# Nanobody variants against a Blastopirellula Sigma-W factor

The starting design is a 118-residue nanobody, modelled with its three CDRs and adjoining framework against the ECF-type RNA polymerase sigma factor Sigma-W from Blastopirellula. All structures and binding effects here are computed rather than measured.

Target: MKICGLDVEKLTSLYFDRIHRAALLMSGNAWDADDLAQEVFLIVANDPTKFEGRSSHYTYLYGILLNLERRLRRKRRMHQEKTEKLAQRQDGPTAAVAADVPVVSEEWKRSLWSVAAELPDGQRQAIVLRFGEELPYQEIADILGCPLGTVKSRIFHGLGTLRKLVAESPGQLREIPRELGDAQSDVI

Starting design: QWQLVESGGGLVQAGGSLRLSCTASGFTFSRADMGWYRQTAGNEREWVAFITGDGKIIYADSVKGRFTISRDNAKNTVYLQMNSLKPEDTAVYYCAASGFGSRGPMHWGQGTPVTVSS

This is the structural model for those sequences.
């Protein structure tokens, strides 16, 4: 069955920007986000029949993104290890941190999302979907392939960690955004 | 519990116009991706126009420039303005939603017939 009668060109036109935004928030790097988003739609183009209508278009595309982002993080870790080994041999400084901080819609959100990059994968993914994509908890559970209670737990603990990181930052965010404080209280 | 109810179909002369409406309930409309499909006897449903929750729009080549899809989130309604209608546009038109948290195919309305006479 076709993906609801839409080919890959149509799906790209509809969803590329949302997938790219999600990739940017998760990877923290504009070049990686471009590559991830393009790869999602290349996978769909190579096997358009894998989508059997078991979920919404976005849920299907996001599942592909999750797998690719996990592979990219594994690849980056290996590259960083090689670079650190070469730097030790060469006895010179190495750029240890990517300079590209994600650019999001508002400046306070940019600061928040850069701190979110420090979260464990599951917590970060749940928070990005909840507050970046503004999805309901049940849709997040469907995308992540976990129970609703697990989504709530990941968001609760992730928000708790974010509050601690914001409070301890040397370049303190102004105040914890009301949405963030209220959201943690509402999860439980 | 999603419910989609189409209206606005009917008989119209070639070159004429119709506006279809689809009112949705039972889900968060503003985040739903919405579409119009049509079906003639003996054929599969074909997509006509699609609009995402964030406002991206696509049209089938056969209707570009003649049809316009839009949505009114305050009224939970998606519209299809059909201008310069041709006899080939004769079909049953279905509203569809790409479900939010959905585990199945798109959710469908019951359809509204459109007949374009020569």
């Amino acid at each position: 069955m076709k993906i609801c009668g839409l080919d890959v060109e149509k799906l790209t036109s509809l969803y590329f920007d949302r997938i790219h935004r999600a990739a940017l928030l998760m990877s923290g790097n504009a070049w990686d986000a471009d590559d991830l988003a393009q790869e999602v739609f290349l996978i769909v183009a190579n096997d358009p029949t894998k989508f059997e209508g078991r979920s919404s278009h976005y849920t299907y595309l996001y599942g592909i993104l999750l797998n690719l982002e996990r592979r990219l993080r594994r690849k980056r870790r290996m590259h960083q290890e090689k670079t650190e080994k070469l730097a030790q041999r060469q006895d010179g400084p190495t750029a240890a941190v990517a300079a590209d901080v994600p650019v999001v819609s508002e400046e306070w959100k940019r600061s928040l999302w850069s701190v979110a990059a420090e979260l464990p994968d599951g917590q970060r993914q749940a928070i990005v979907l909840r507050f970046g994509e503004e999805l309901p908890y049940q849709e997040i559970a469907d995308i992540l392939g976990c129970p609703l209670g697990t989504v709530k737990s990941r968001i609760f603990h992730g928000l708790g960690t974010l509050r601690k990181l914001v409070a301890e930052s040397p370049g303190q965010l102004r105040e914890i955004p009301r949405e963030l404080g209220d959201a943690q209280s509402d999860v439980i | 519990q999603w419910q989609l109810v189409e209206s606005g179909g009917g008989l119209v002369q070639a070159g004429g116009s119709l506006r279809l409406s689809c009112t949705a309930s039972g889900f968060t409309f503003s985040r739903a991706d919405m579409g119009w499909y049509r079906q003639t006897a003996g054929n599969e449903r074909e997509w006509v126009a699609f609009i995402t929750g964030d406002g991206k729009i696509i049209y089938a080549d056969s209707v570009k420039g003649r049809f316009t899809i839009s949505r009114d989130n305050a009224k939970n309604t998606v519209y299809l303005q059909m201008n310069s209608l041709k006899p080939e546009d004769t079909a049953v038109y279905y509203c569809a939603a790409s479900g939010f948290g959905s585990r199945g195919p798109m959710h469908w309305g019951q359809g509204t017939p459109v007949t374009v006479s020569s």

Numbering runs sequentially along each chain and follows no antibody scheme. In CDR1, Asp33 meets target Tyr15 and Arg18, while Arg31 pairs with target Glu134. CDR2 gathers around target Leu14, and framework Tyr37 and Trp47 hydrogen-bond to the target's N-terminal backbone. CDR3 reaches target Cys4, Pro136 and Asp142. Each round makes replacements in the incumbent, the best design so far.

## Round 1: F50L/G104T

CDR2 Phe50 rests against target Leu14 and His57, and CDR3 Gly104 skims the target's Gly53–Ser55 loop. The variant is predicted to keep the incumbent's affinity and is not adopted. Leu50 loses target His57, while Thr104 gains a backbone hydrogen bond to target Ser55 and the framework adds N-terminal contacts. Gains and losses may cancel.

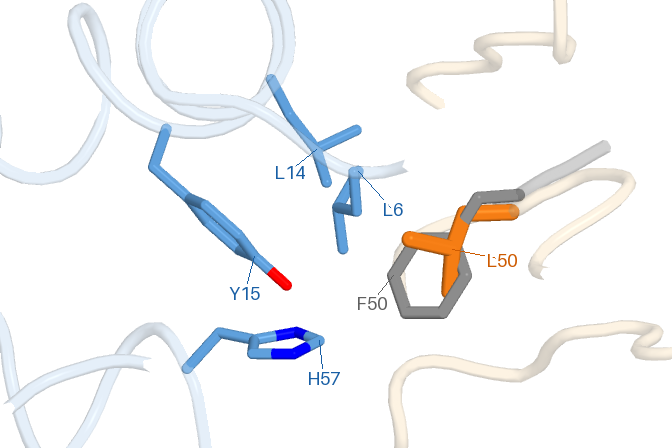
F50L near target Leu14 and His57, with the old side chain gray, the new one orange and target residues blue. Here and below, any dashes link polar atoms that lie close in one sampled model; the discussion ignores those that don't recur across predictions.

## Round 2: I58M/S102Q

CDR2 Ile58 lies against target Lys10 and Leu14, and CDR3 Ser102 grazes target Ser56 and Asp142. With both replaced, the computed verdict is impaired binding. No reliable pose emerges to show which longer side chain is responsible.

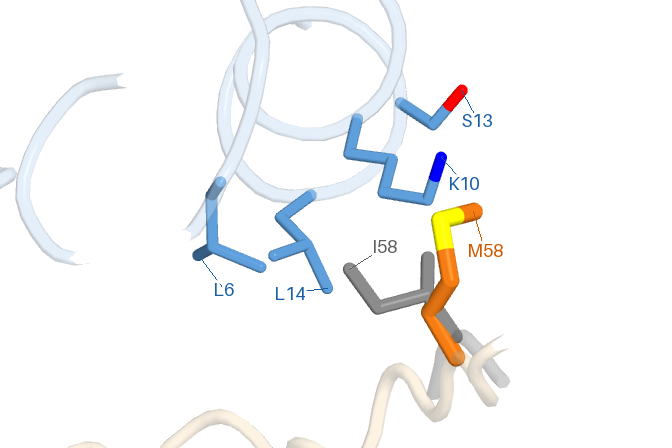
I58M beside target Lys10 and Leu14.

## Round 3: T52F/R103Q

CDR2 Thr52 contacts target Leu14 and Tyr15, and CDR3 Arg103 forms a salt bridge with target Asp142. The pair seems strongly unfavorable to predicted binding. The pose is uncertain, but crowding by the ring or loss of the charge pair could contribute.

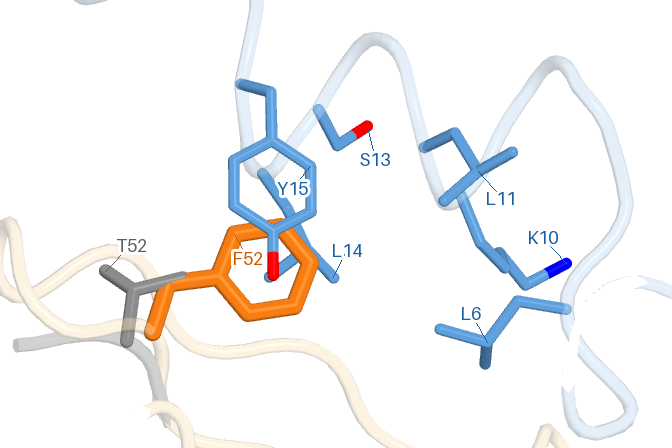
T52F laid onto the earlier pose, near target Leu14 and Tyr15.

## Round 4: I58V/M106F

Binder Ile58 touches target Lys10 and Leu14, and CDR3 Met106 touches target Cys4. The prediction: a better binder, which becomes the incumbent. Val58 keeps both neighbors with less bulk, and Phe106 adds target His57. Packing between the two rings may help, though neither replacement is tested alone.

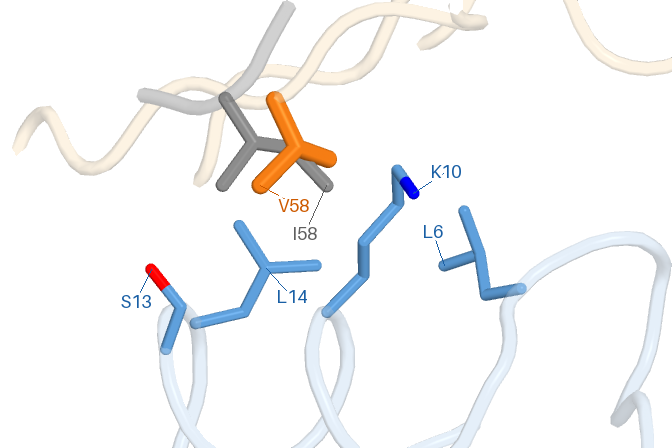
I58V beside target Lys10 and Leu14.

## Round 5: F100Y/P105L

In CDR3, Phe100 leans on target Pro136 and Pro105 on target Gly53–Ser55. With these replacements, the nanobody is expected to bind about equally well, so the incumbent stays. Tyr100 adds target Leu135, perhaps offsetting Leu105's looser contact with the loop.

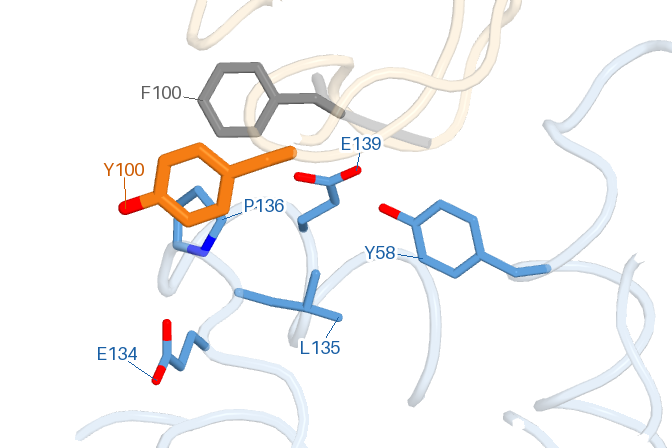
F100Y near target Leu135 and Pro136.

## Round 6: D33A

Binder Asp33 hydrogen-bonds to target Tyr15 and forms a salt bridge with target Arg18. The variant is predicted to lose much of its affinity, and it has no dependable pose. Alanine can make neither polar interaction, which suggests that the carboxylate is an anchor.

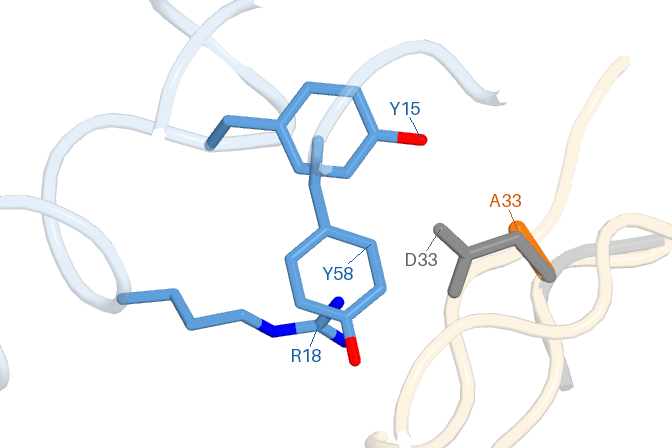
D33A laid onto the earlier pose, near target Tyr15 and Arg18.

## Round 7: V58Y/S98E

Binder Val58 sits against target Lys10 and Leu14, and CDR3 Ser98 against target Ser56. If both are replaced, the modelled verdict is severely impaired binding. The variant cannot be placed confidently, and either larger side chain might overfill its site.

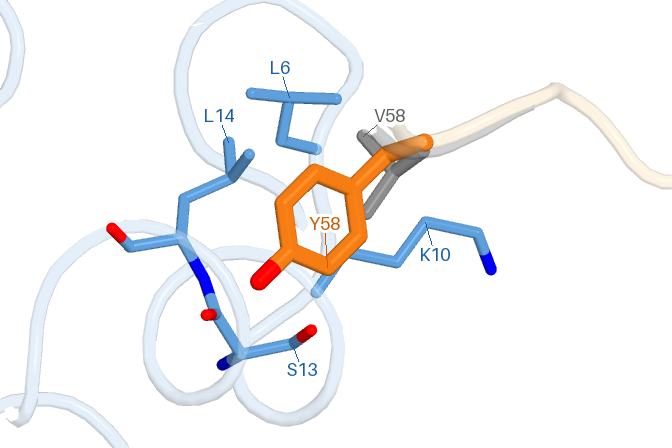
V58Y laid onto the earlier pose, near target Lys10 and Leu14.

## Round 8: I57L/G104Q

CDR2 Ile57 makes only slight contact with target Leu14, as does binder Gly104 with target Arg54–Ser56. Together the replacements appear highly unfavorable to computed binding. Without a trustworthy pose, contacts cannot explain the loss.

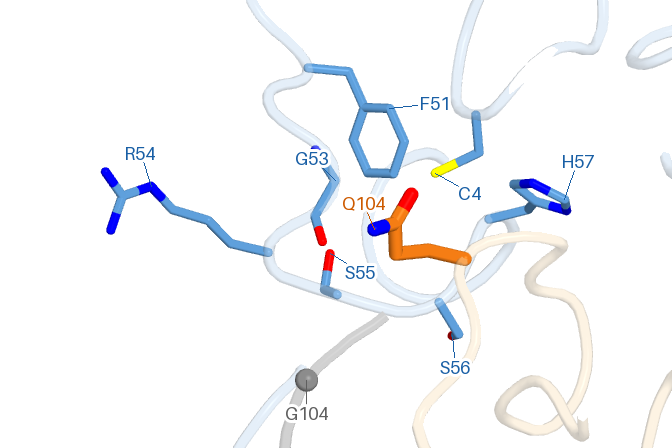
G104Q laid onto the earlier pose, near target Arg54, Ser55 and Ser56.

## Round 9: G104Q

Binder Gly104, beside target Arg54–Ser56, now changes alone. The prediction: a far worse binder, again with no settled pose. Glutamine is therefore enough to produce a loss like the previous one. Threonine was tolerated alongside F50L, so glutamine's length is a likelier problem than a strict need for glycine.

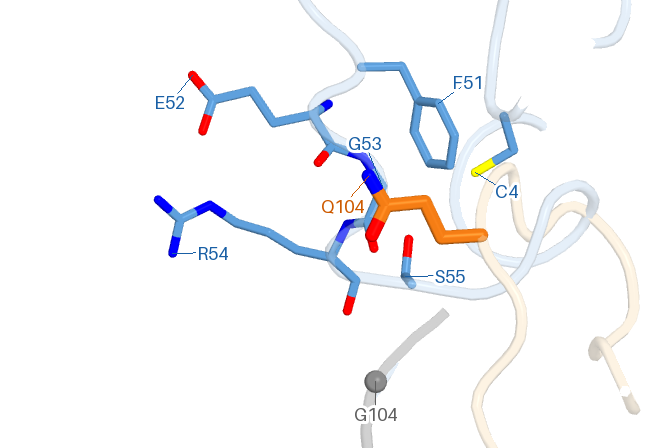
G104Q laid onto the earlier pose, near target Gly53, Arg54 and Ser55.

## Round 10: S98T/R103Y

Binder Ser98 touches target Ser56, and binder Arg103 now lies against target Gln138. If both change, the nanobody is expected to bind about as well, and the incumbent stays. The pose shifts, with Tyr103 entering a largely hydrophobic target patch that includes Tyr58, Tyr62, Leu135 and Ile143. Lost contacts with target Cys4, His57 and Glu134 may cancel the benefit.

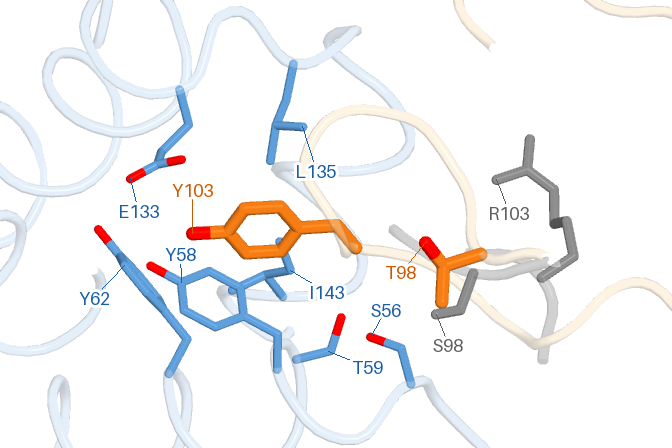
R103Y/S98T near target Ser56, Tyr58 and Tyr62, with the old binder laid onto the new pose.

## Round 11: D33I/P105W

Binder Asp33 engages target Tyr15 and Arg18, while binder Pro105 rests on target Gly53–Ser55. The variant is predicted to lose affinity. It docks differently, with Ile33 on target Gln38 and Phe41, and Trp105 on target Thr12 and Phe16. Removing the polar anchor may release the original pose.

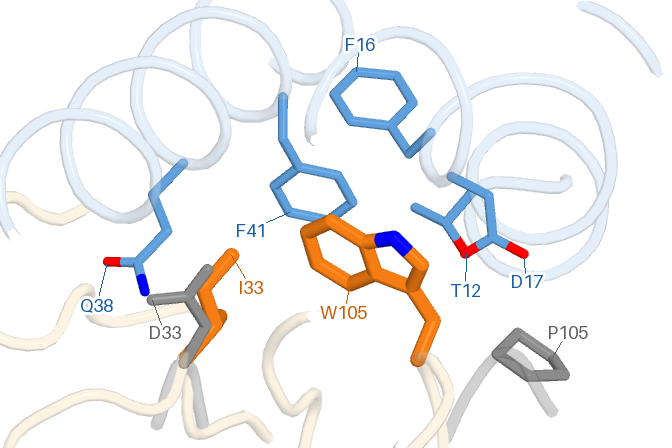
P105W/D33I near target Thr12, Phe16, Gln38 and Phe41, with the old binder laid onto the new pose.

## Round 12: S98D/G99T

In CDR3, Ser98 contacts target Ser56, and Gly99 brushes target Ser56 and Glu139. With this pair introduced, the computed verdict is improved binding, and both carry forward. Asp98 hydrogen-bonds to target Ser56 and the His57 backbone, while Thr99's backbone also bonds to that serine. Binder Phe100 gains target Thr59, Tyr62 and Leu129. The new bonds plausibly seat CDR3 so that its ring fills the hydrophobic patch.

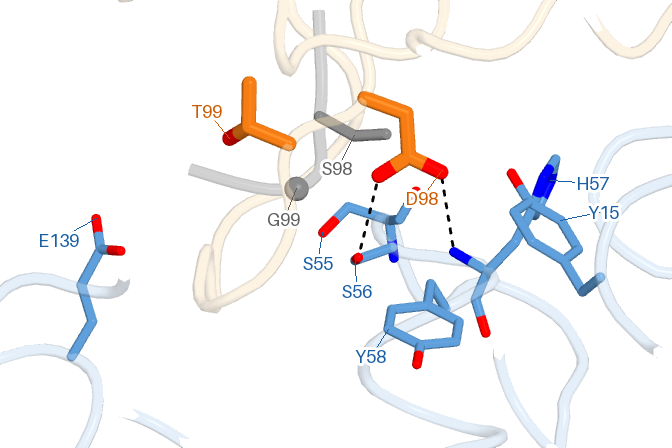
S98D/G99T beside target Ser56, His57 and Glu139.

## Round 13: G101M/P105T

Binder Gly101 bonds through its backbone to target Thr59, while binder Pro105 now lacks a steady contact. The pair seems unfavorable to modelled binding. Met101 reaches target Glu139 and Thr105 skims target Arg54–Ser56, but hydrogen bonds to target Thr59 and Cys4 disappear, as does Thr99's bond to target Ser56. The glycine may permit the loop shape that the CDR3 bonds need.

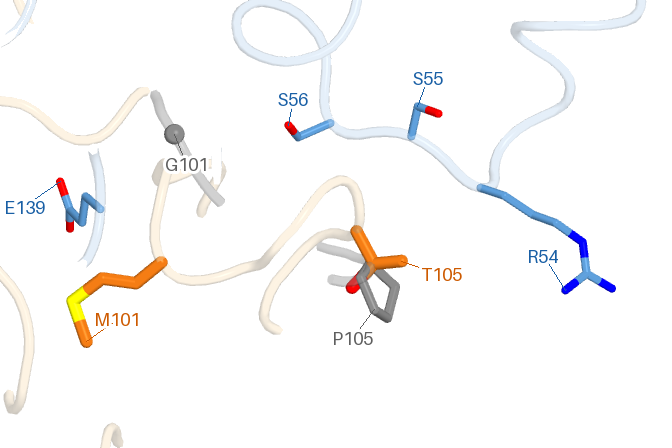
G101M/P105T near target Ser56 and Glu139, with the old binder laid onto the new pose.

## Round 14: D33A/F50L

Binder Asp33 holds target Tyr15 and Arg18, and binder Phe50 covers target Leu6, Leu14 and His57. The prediction: a worse binder. Ala33 scarcely reaches the tyrosine, Leu50 loses the histidine, and binder Phe100 loses some packing. The drop is milder than for D33A alone, perhaps because CDR3 now offers more support.

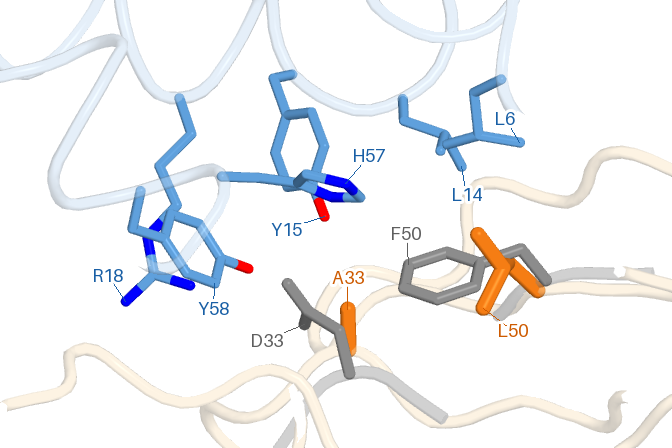
F50L/D33A near target Tyr15, Arg18 and His57.

## Round 15: T52W/F100I

Binder Thr52 adjoins target Leu14 and Tyr15, and binder Phe100 fills the hydrophobic patch. With both replaced, the nanobody is expected to bind far worse, and no credible pose appears. Both variants with a ring at binder position 52 fare badly, suggesting limited room, but each also carries a second replacement.

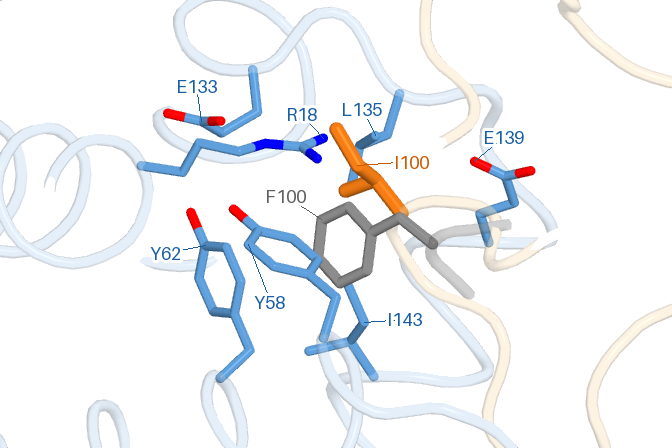
F100I among target Tyr58, Tyr62, Leu135 and Ile143.

## Round 16: T99Y

Binder Thr99 makes a backbone hydrogen bond to target Ser56. The variant is predicted to gain affinity and becomes the incumbent. Tyr99 preserves that bond and lays its side chain against target Glu139, added packing that probably explains the gain.

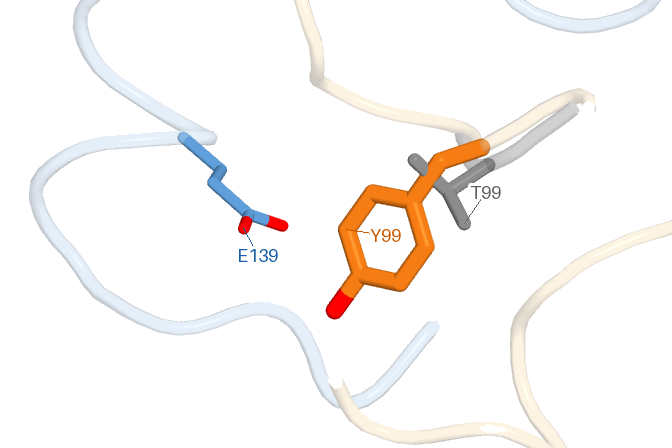
T99Y beside target Glu139.

## Round 17: P105E/F106Q

Binder Pro105 lightly contacts target Gly53 and Arg54, and binder Phe106 rests on target His57. For this pair, the computed verdict is essentially unchanged binding, so the incumbent stays. Glu105 remains peripheral and Gln106 moves to target Ser55. A new backbone bond between binder Gly104 and target Ser56 may compensate for the lost ring.

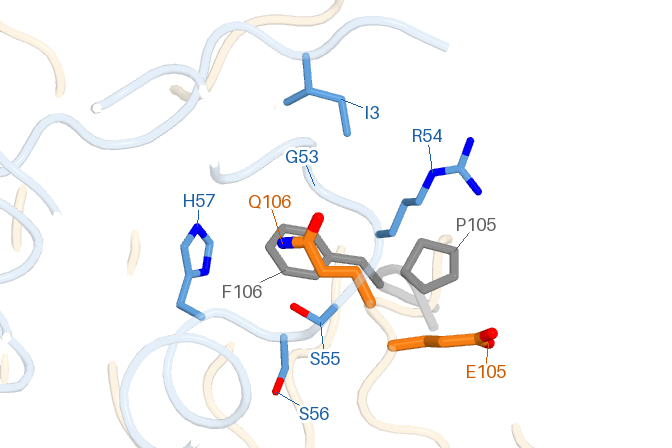
F106Q/P105E near target Ser55, Ser56 and His57.

## The I58V/S98D/G99Y/M106F design

The best design overall comes from round 16. It is predicted to bind far better than the start, with moderate confidence in the modelled interface.

Final design: QWQLVESGGGLVQAGGSLRLSCTASGFTFSRADMGWYRQTAGNEREWVAFITGDGKIVYADSVKGRFTISRDNAKNTVYLQMNSLKPEDTAVYYCAADYFGSRGPFHWGQGTPVTVSS

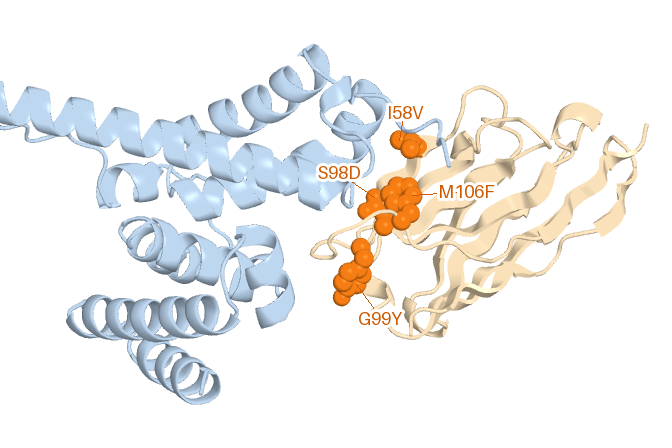
The final complex, with the target pale blue, the binder pale orange and side chains that differ from the start as orange spheres.

## What the target wants

The predictions favor a CDR3 that combines hydrogen bonds with aromatic packing. The short, acidic Asp98 bonds to target Ser56 and His57, Tyr99 lies against target Glu139, and Phe100 occupies the patch around target Tyr58, Tyr62 and Leu135. Glycine appears to suit binder positions 101 and 104, while 105 and 106 show some latitude.

Elsewhere, they favor a carboxylate at binder position 33, facing target Tyr15, although its salt bridge to target Arg18 is absent from the final model. Around target Leu14, the favored design combines Phe50 with compact Thr52 and Val58.

The clearest things to avoid in the binder are removing Asp33 and placing glutamine at 104. Paired replacements also argue, less directly, against rings at 52 or 58, glutamate at 98, isoleucine at 100 and methionine at 101.